Q: What is the target?

A: A SWIM zinc finger family protein from Mycoplasmatota, possibly just one domain of it. Every structure and binding change here is a computational prediction, not an observation.

Q: The target's sequence is: MGLKELSSYRSMWKGYDYYIQGNVLEIEKLNDQEFNAKVRNDENKIYNIHLDLNHPRKSTCNCPPADGRRVICKHMVSSYFAIFPEKAKEYIEEIERYEKEEEERFQQTINNNARRTNKRH

The starting binder is: PPPEEAGMTREDLEMQEDVNRYADEIEALGDEAAADEAFMHTFTHGPEAARELARELLERRRRS

A model of the two together, with the target as the first chain:
Amino acid sequence: MGLKELSSYRSMWKGYDYYIQGNVLEIEKLNDQEFNAKVRNDENKIYNIHLDLNHPRKSTCNCPPADGRRVICKHMVSSYFAIFPEKAKEYIEEIERYEKEEEERFQQTINNNARRTNKRH
Amino acid sequence: PPPEEAGMTREDLEMQEDVNRYADEIEALGDEAAADEAFMHTFTHGPEAARELARELLERRRRS
């Protein structure tokens, strides 16, 4: 498992894990494109999220890393998954497929190393 | 094991800053929809994939 290749998944994984643990306490649909959410952190502090799916750069979270910044934190990712649980399912299925493919590639590497001295077809 | 830290990694922040920089430049070139698309990709595919998309969209815009 390559650490650099996992950085994208690790960022999303933290949001997924937060969602699965039940830390998204509340979701309010304002319209088809905008939602408010409340997400509890490890210290039971509640952060307020606003998601704008039509203009995503206007989305916010008041957690310290995201407050006053245009960043997507794990609280925003967890809220997105709570709003669209089918996306959370797609995400975990993709991770499982990636892990299976990496396992198969590792097994083939072991087999190919055993055959390198026999370079014939 | 589940993470205990509530923040983002430094690497995540750096990639998101790159996405923001590319998106700002795309918007300055007049394509707000593409800038929004690049940022939204962070939600759906993570910051690394979003950075690559944002770079591609910016390069396409510059060539036109």
């Amino acid at each position: 498992m390559g650490l650099k290749e996992l950085s994208s998944y690790r960022s999303m994984w933290k949001g997924y894990d937060y969602y699965i643990q039940g830390n998204v306490l509340e979701i309010e649909k304002l319209n088809d494109q905008e939602f408010n959410a409340k997400v509890r952190n490890d210290e039971n502090k509640i952060y307020n999220i606003h998601l704008d799916l039509n203009h995503p750069r206007k989305s916010t979270c008041n957690c310290p890393p995201a407050d006053g910044r245009r960043v997507i934190c794990k609280h925003m990712v967890s809220s997105y998954f709570a709003i669209f649980p089918e996306k959370a399912k797609e995400y975990i299925e993709e991770i499982e497929r990636y892990e299976k493919e990496e396992e198969e590639r590792f097994q083939q590497t072991i087999n190919n190393n055993a055959r390198r001295t026999n370079k014939r077809h | 094991p589940p993470p205990e830290e509530a923040g983002m990694t430094r690497e995540d922040l750096e990639m998101q800053e790159d996405v923001n920089r590319y998106a700002d430049e795309i918007e300055a070139l007049g394509d707000e929809a593409a800038a929004d698309e690049a940022f939204m990709h962070t939600f759906t595919h993570g910051p690394e994939a979003a950075r690559e998309l944002a770079r591609e969209l910016l390069e396409r815009r510059r060539r036109s």

Where is the site?

A: It spans target helix residues such as S8, Y9, P56, R57 and Y80, strand residue L51, and loops including L53 to H55 and R70 to C73. Each trial is compared with the reference, the best design so far.

Q: Binder loop residue G46 grazes target M12. What does G46M do to the bound state?

A: It is predicted to be destabilised. No reliable pose emerges, so new contacts are unknown. The loop may need glycine's small size or backbone freedom.

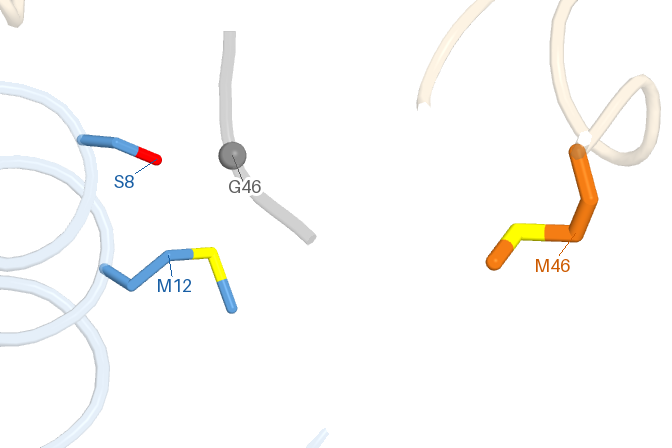
G46M laid onto the earlier design's pose near target S8 and M12, with the old side chain gray, the new one orange and target residues blue. Here and below, any dashes link polar atoms that lie close in one sampled model; the discussion ignores those that don't recur across predictions.

Q: Binder D12, in helix 2, brushes target S7 and S11. Is D12K an improvement or a regression?

A: A predicted improvement, and it becomes the reference. Lysine only skims target S11, but binder F43 gains target V77 and binder H45 hydrogen-bonds to and rests against target Y9, while binder D36 loses its hydrogen bond to target H55. The gain may come from the binder settling differently.

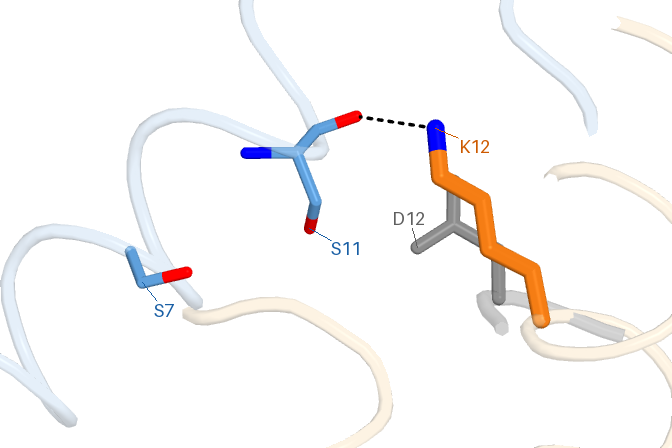
D12K with target S7 and S11.

Q: Binder K12 now lightly touches target S11. How does K12R alter recognition?

A: Predicted recognition is about the same, so lysine stays. Arginine lies against target S11, and binder G46 and E48 gain backbone hydrogen bonds with target S8. Either long, positive side chain seems to serve.

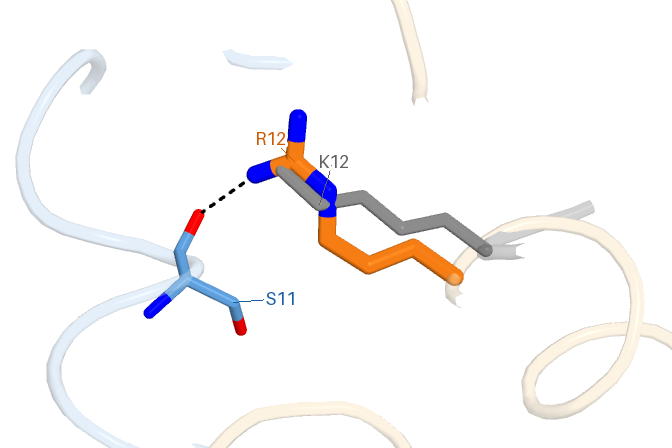
K12R with target S11.

Q: Binder E48, in helix 4, has glancing contact with target K4 and S8. How does E48Q affect the bound state?

A: It is greatly stabilised in the prediction, and this is the new reference. Glutamine packs against target K4, and binder K12 settles onto target S11. The amide keeps glutamate's reach without its charge, but these modest contacts don't explain so large a gain.

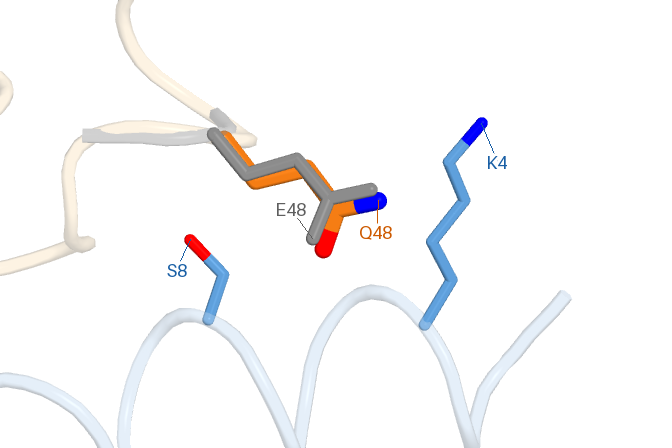
E48Q with target K4 and S8.

Q: Binder F39, in helix 3, sits against target P56, R57 and I72. Is F39S a step forward or back?

A: A large predicted step back, with no dependable pose. Small, polar serine probably cannot replace a ring that covers nonpolar surface on both a target helix and a loop.

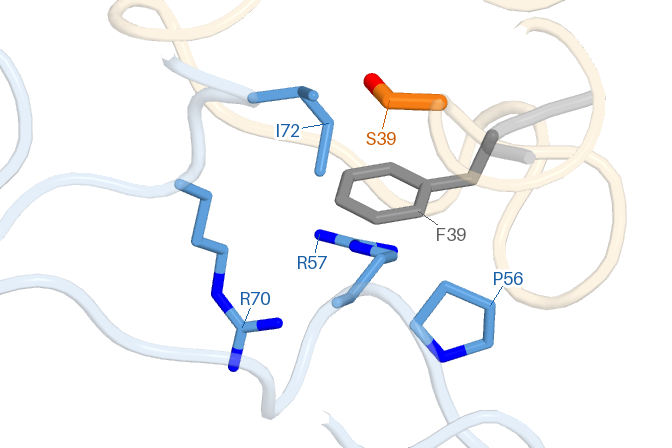
F39S with target P56, R57, R70 and I72.

Q: Binder E27, in helix 2, forms a salt bridge with target R57. What happens to recognition with E27Y?

A: It is predicted to worsen sharply. Tyrosine hardly reaches target R57, and binder E52 also loses its salt bridge to target K4. A neutral ring apparently cannot stand in for the charge pair.

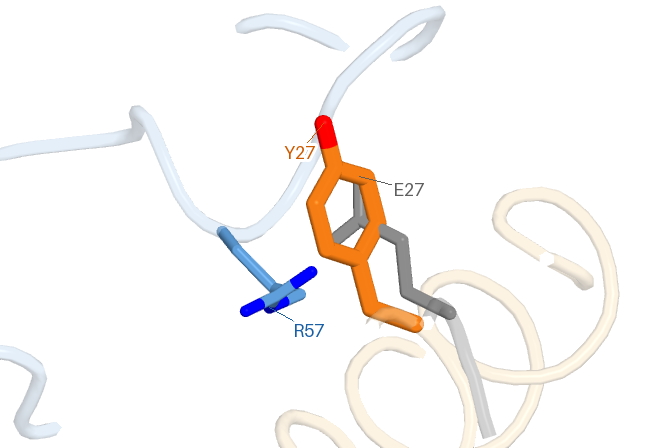
E27Y with target R57.

Q: Binder H45, in helix 3, has a backbone hydrogen bond with target S8, and both hydrogen-bonds to and leans on target Y9. What is the impact of H45F on the bound state?

A: The model has it destabilised. Phenylalanine keeps the backbone bond and the packing, but not the hydrogen bond to target Y9. That suggests histidine's ring nitrogens matter as well as its flat shape.

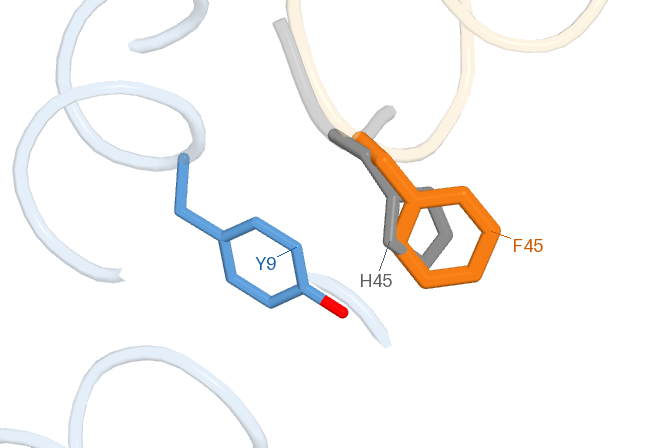
H45F with target Y9.

Q: Binder D36, in helix 3, rests on target P56 and forms a salt bridge with target R57. Does D36N improve on the reference or fall behind?

A: It is predicted to improve on it, and is carried forward. Asparagine gives up the salt bridge, stays on target P56 and hydrogen-bonds to the backbone of target N54, while binder M8 gains target C73. An amide can donate hydrogen bonds where a carboxylate cannot, which may be the advantage.

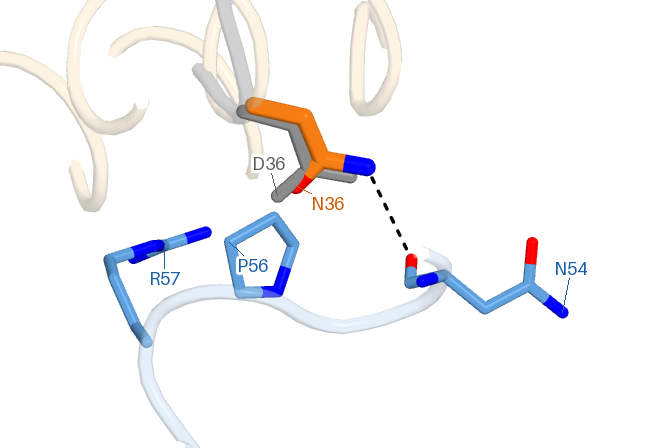
D36N with target N54, P56 and R57.

Q: Binder G7, in helix 1, has no lasting target contact. How does G7D change recognition?

A: Predicted recognition worsens. Aspartate meets target K14 and forms a salt bridge with target K74. Binder E4 gains target N41 and binder Q16 gains target V71, but binder T44 leaves target F81. Perhaps the added contacts come at the cost of fit elsewhere.

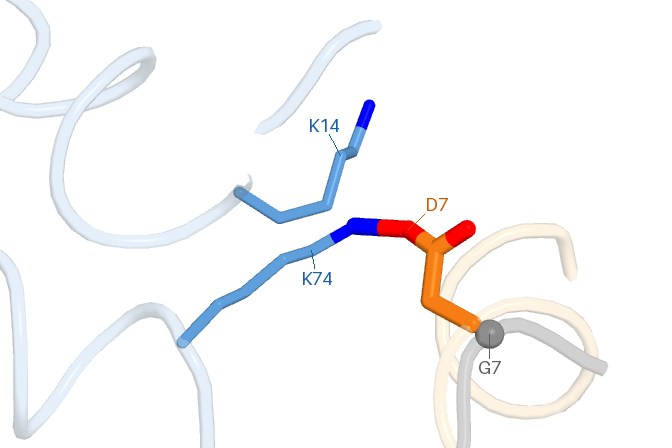
G7D with target K14 and K74.

Q: Binder T42, in helix 3, lies against target I72. What does T42L mean for the bound state?

A: Strong destabilisation is predicted. Leucine still touches target I72, and binder Q48 gains a backbone hydrogen bond with target S8, but binder M8, F43 and T44 lose target C73, V77 and F81 respectively. The larger side chain may wedge its neighbours away.

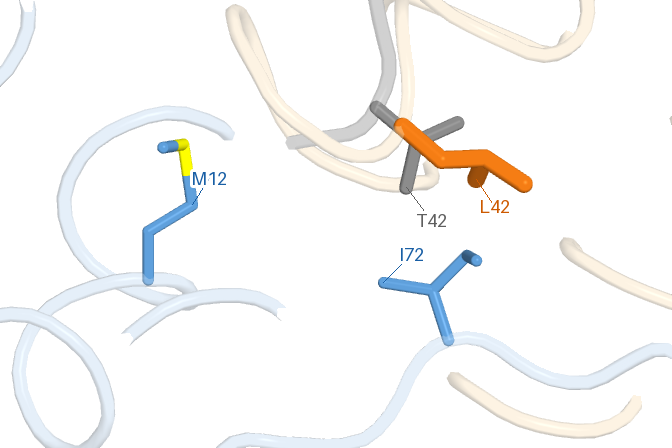
T42L with target M12 and I72.

Q: Binder R55, in helix 4, makes no regular contact with the target. Is R55E better or worse?

A: Neither; it is predicted to perform on par, and arginine stays. Glutamate makes no regular contact either, though binder M8 loses target C73. Charge probably matters little this far from the interface.

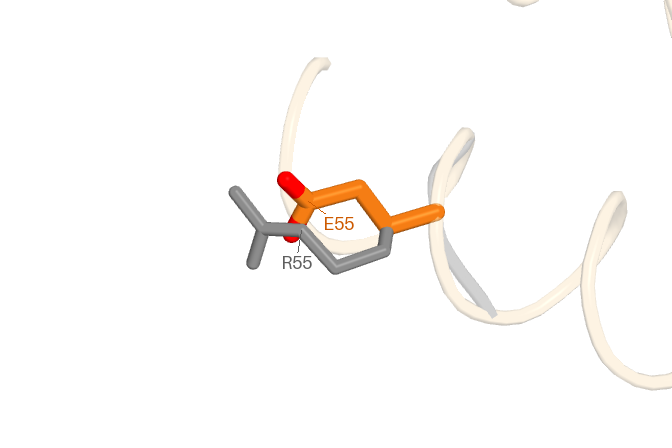
R55E, with no target residue close enough to be drawn.

Q: Binder E27 pairs with target R57 in the reference. How does E27V alter recognition?

A: It worsens in the prediction. Valine only grazes target R57. Like tyrosine, it forfeits the salt bridge, which points to the negative charge as what counts.

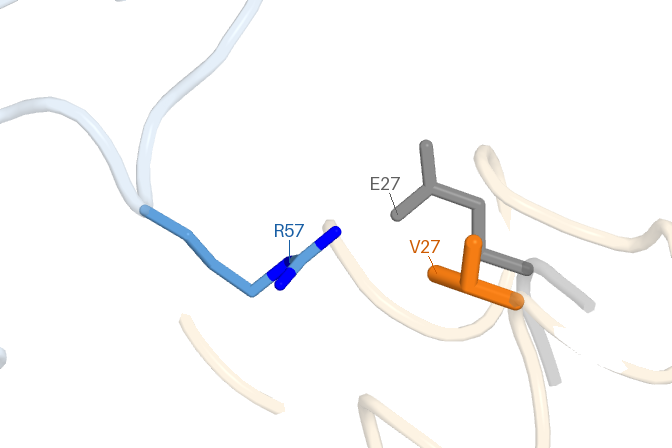
E27V with target R57.

Q: Returning to binder T42, against target I72, how does the bound state respond to T42R?

A: It is predicted to be much less stable. Arginine keeps target I72 and binder Q16 gains target V71. However, binder F43 and T44 again lose target V77 and F81, and binder E32 loses its hydrogen bond to target H55. Crowding is again a likely cause.

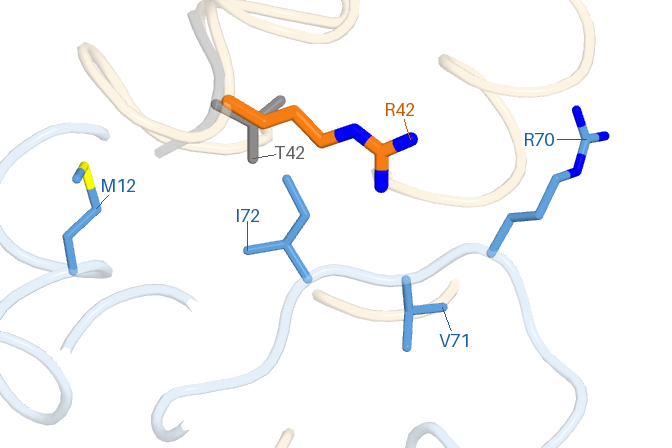
T42R with target M12, R70, V71 and I72.

Q: Binder D24, in helix 2, forms salt bridges with target R57 and R70. Is D24W an improvement or a regression?

A: A large predicted regression, without a trustworthy pose. Tryptophan removes the charge and adds bulk between the arginines, and either could be responsible.

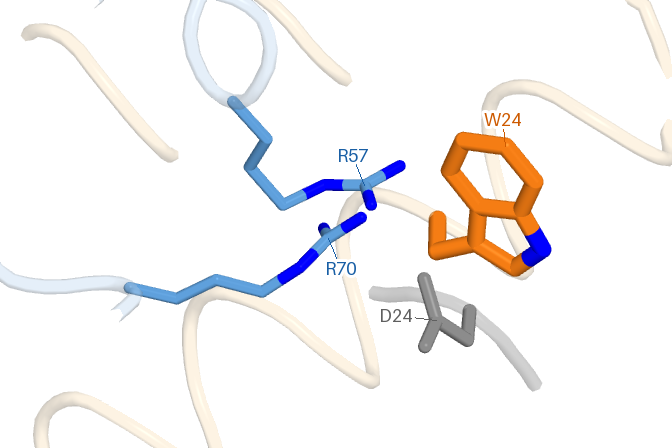
D24W with target R57 and R70.

Q: And how does D24H, replacing that same partner of target R57 and R70, affect recognition?

A: Predicted recognition is far worse, and the pose is again uncertain. Histidine is smaller than tryptophan and polar, yet also lacks the negative charge, so the arginines probably need a carboxylate here.

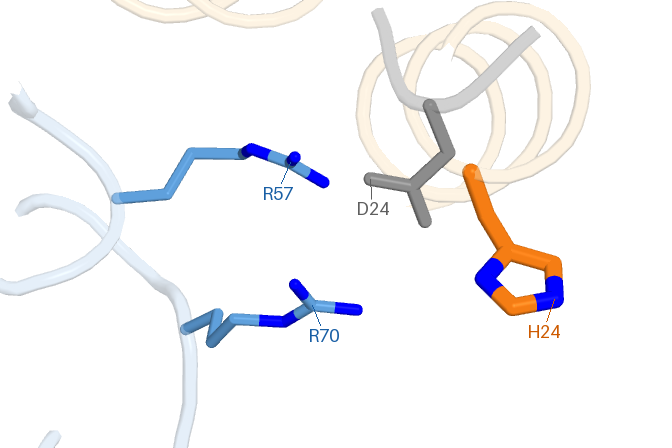
D24H with target R57 and R70.

Q: Binder K12 now rests on target S11 and hydrogen-bonds to its backbone. How would you characterise the bound state with K12P?

A: Destabilised, by the prediction. Proline holds no consistent target contact, and binder M8 loses target C73. It lacks the reach and hydrogen-bond donors of lysine or arginine, and may also distort helix 2.

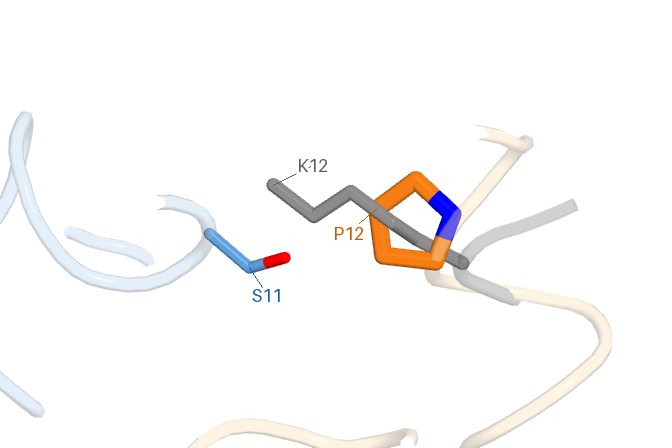
K12P with target S11.

Q: Binder A23, in helix 2, nestles against target R57. Is A23V a gain or a loss?

A: A predicted loss. Valine still touches target R57, binder N36 hydrogen-bonds to that arginine, and binder Q16 and F39 gain target V71 and R70. But binder D24 loses its salt bridge to target R57, so the extra bulk may nudge the arginine out of place.

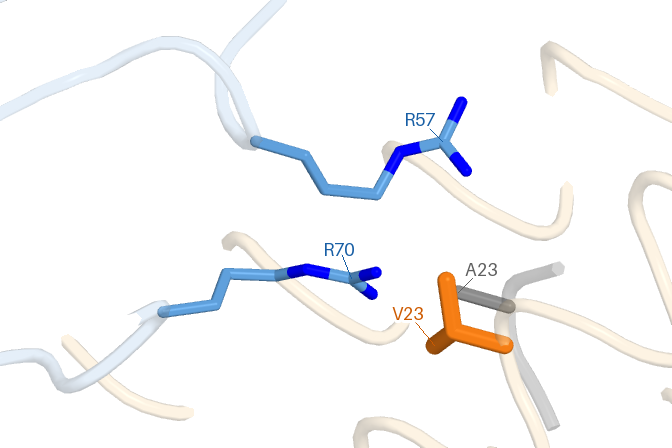
A23V with target R57 and R70.

Q: What does T42M, at the binder threonine touching target I72, do to recognition?

A: It is predicted to worsen greatly. Methionine keeps target I72, binder Q16 gains target V71 and binder Q48 gains a backbone hydrogen bond with target S8, while binder L13 loses target V71. Branched, charged and flexible replacements all fare badly, suggesting size is the shared problem.

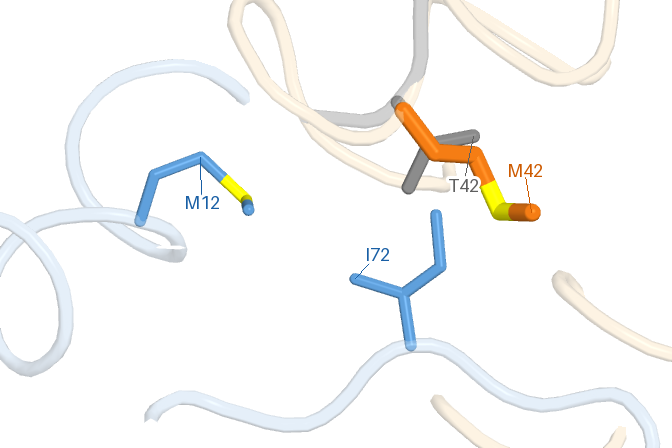
T42M with target M12 and I72.

Q: Which design is best overall?

A: The one carrying D12K/D36N/E48Q. It is predicted to bind far better than the start, with a confidently modelled interface.

Its sequence is: PPPEEAGMTREKLEMQEDVNRYADEIEALGDEAAANEAFMHTFTHGPQAARELARELLERRRRS

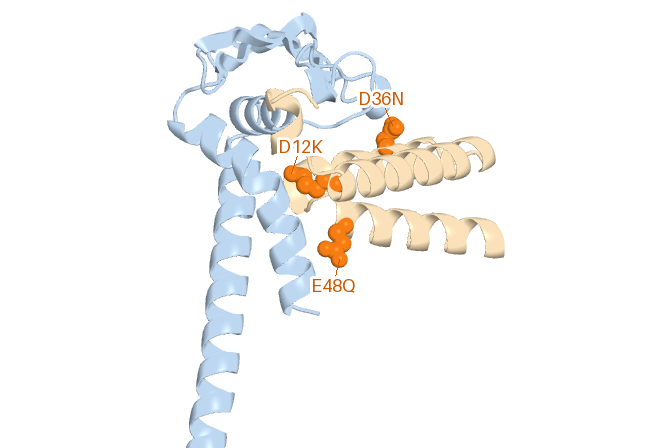
The whole final complex, with the target pale blue, the binder pale orange and side chains that differ from the start as orange spheres.

Q: What does this target want from a binder?

A: The predictions favor a nonpolar core on helix 3, with acidic partners for the target's arginines on helix 2. Binder F39 covers target P56, R57 and I72, and appears to need its bulk. Binder M40, F43 and T44 extend the core around target Y80, though no trial changes them. Binder D24 and E27 are best kept acidic, the former for target R57 and R70, the latter for target R57.

Around the edges, the predictions favor lysine or arginine at binder position 12, histidine at 45, and neutral amides over acids at 36 and 48. They disfavor larger side chains at binder A23, T42 and G46, proline at 12 and aspartate at 7. An added contact, even a salt bridge, is best avoided if it disturbs the fit already there.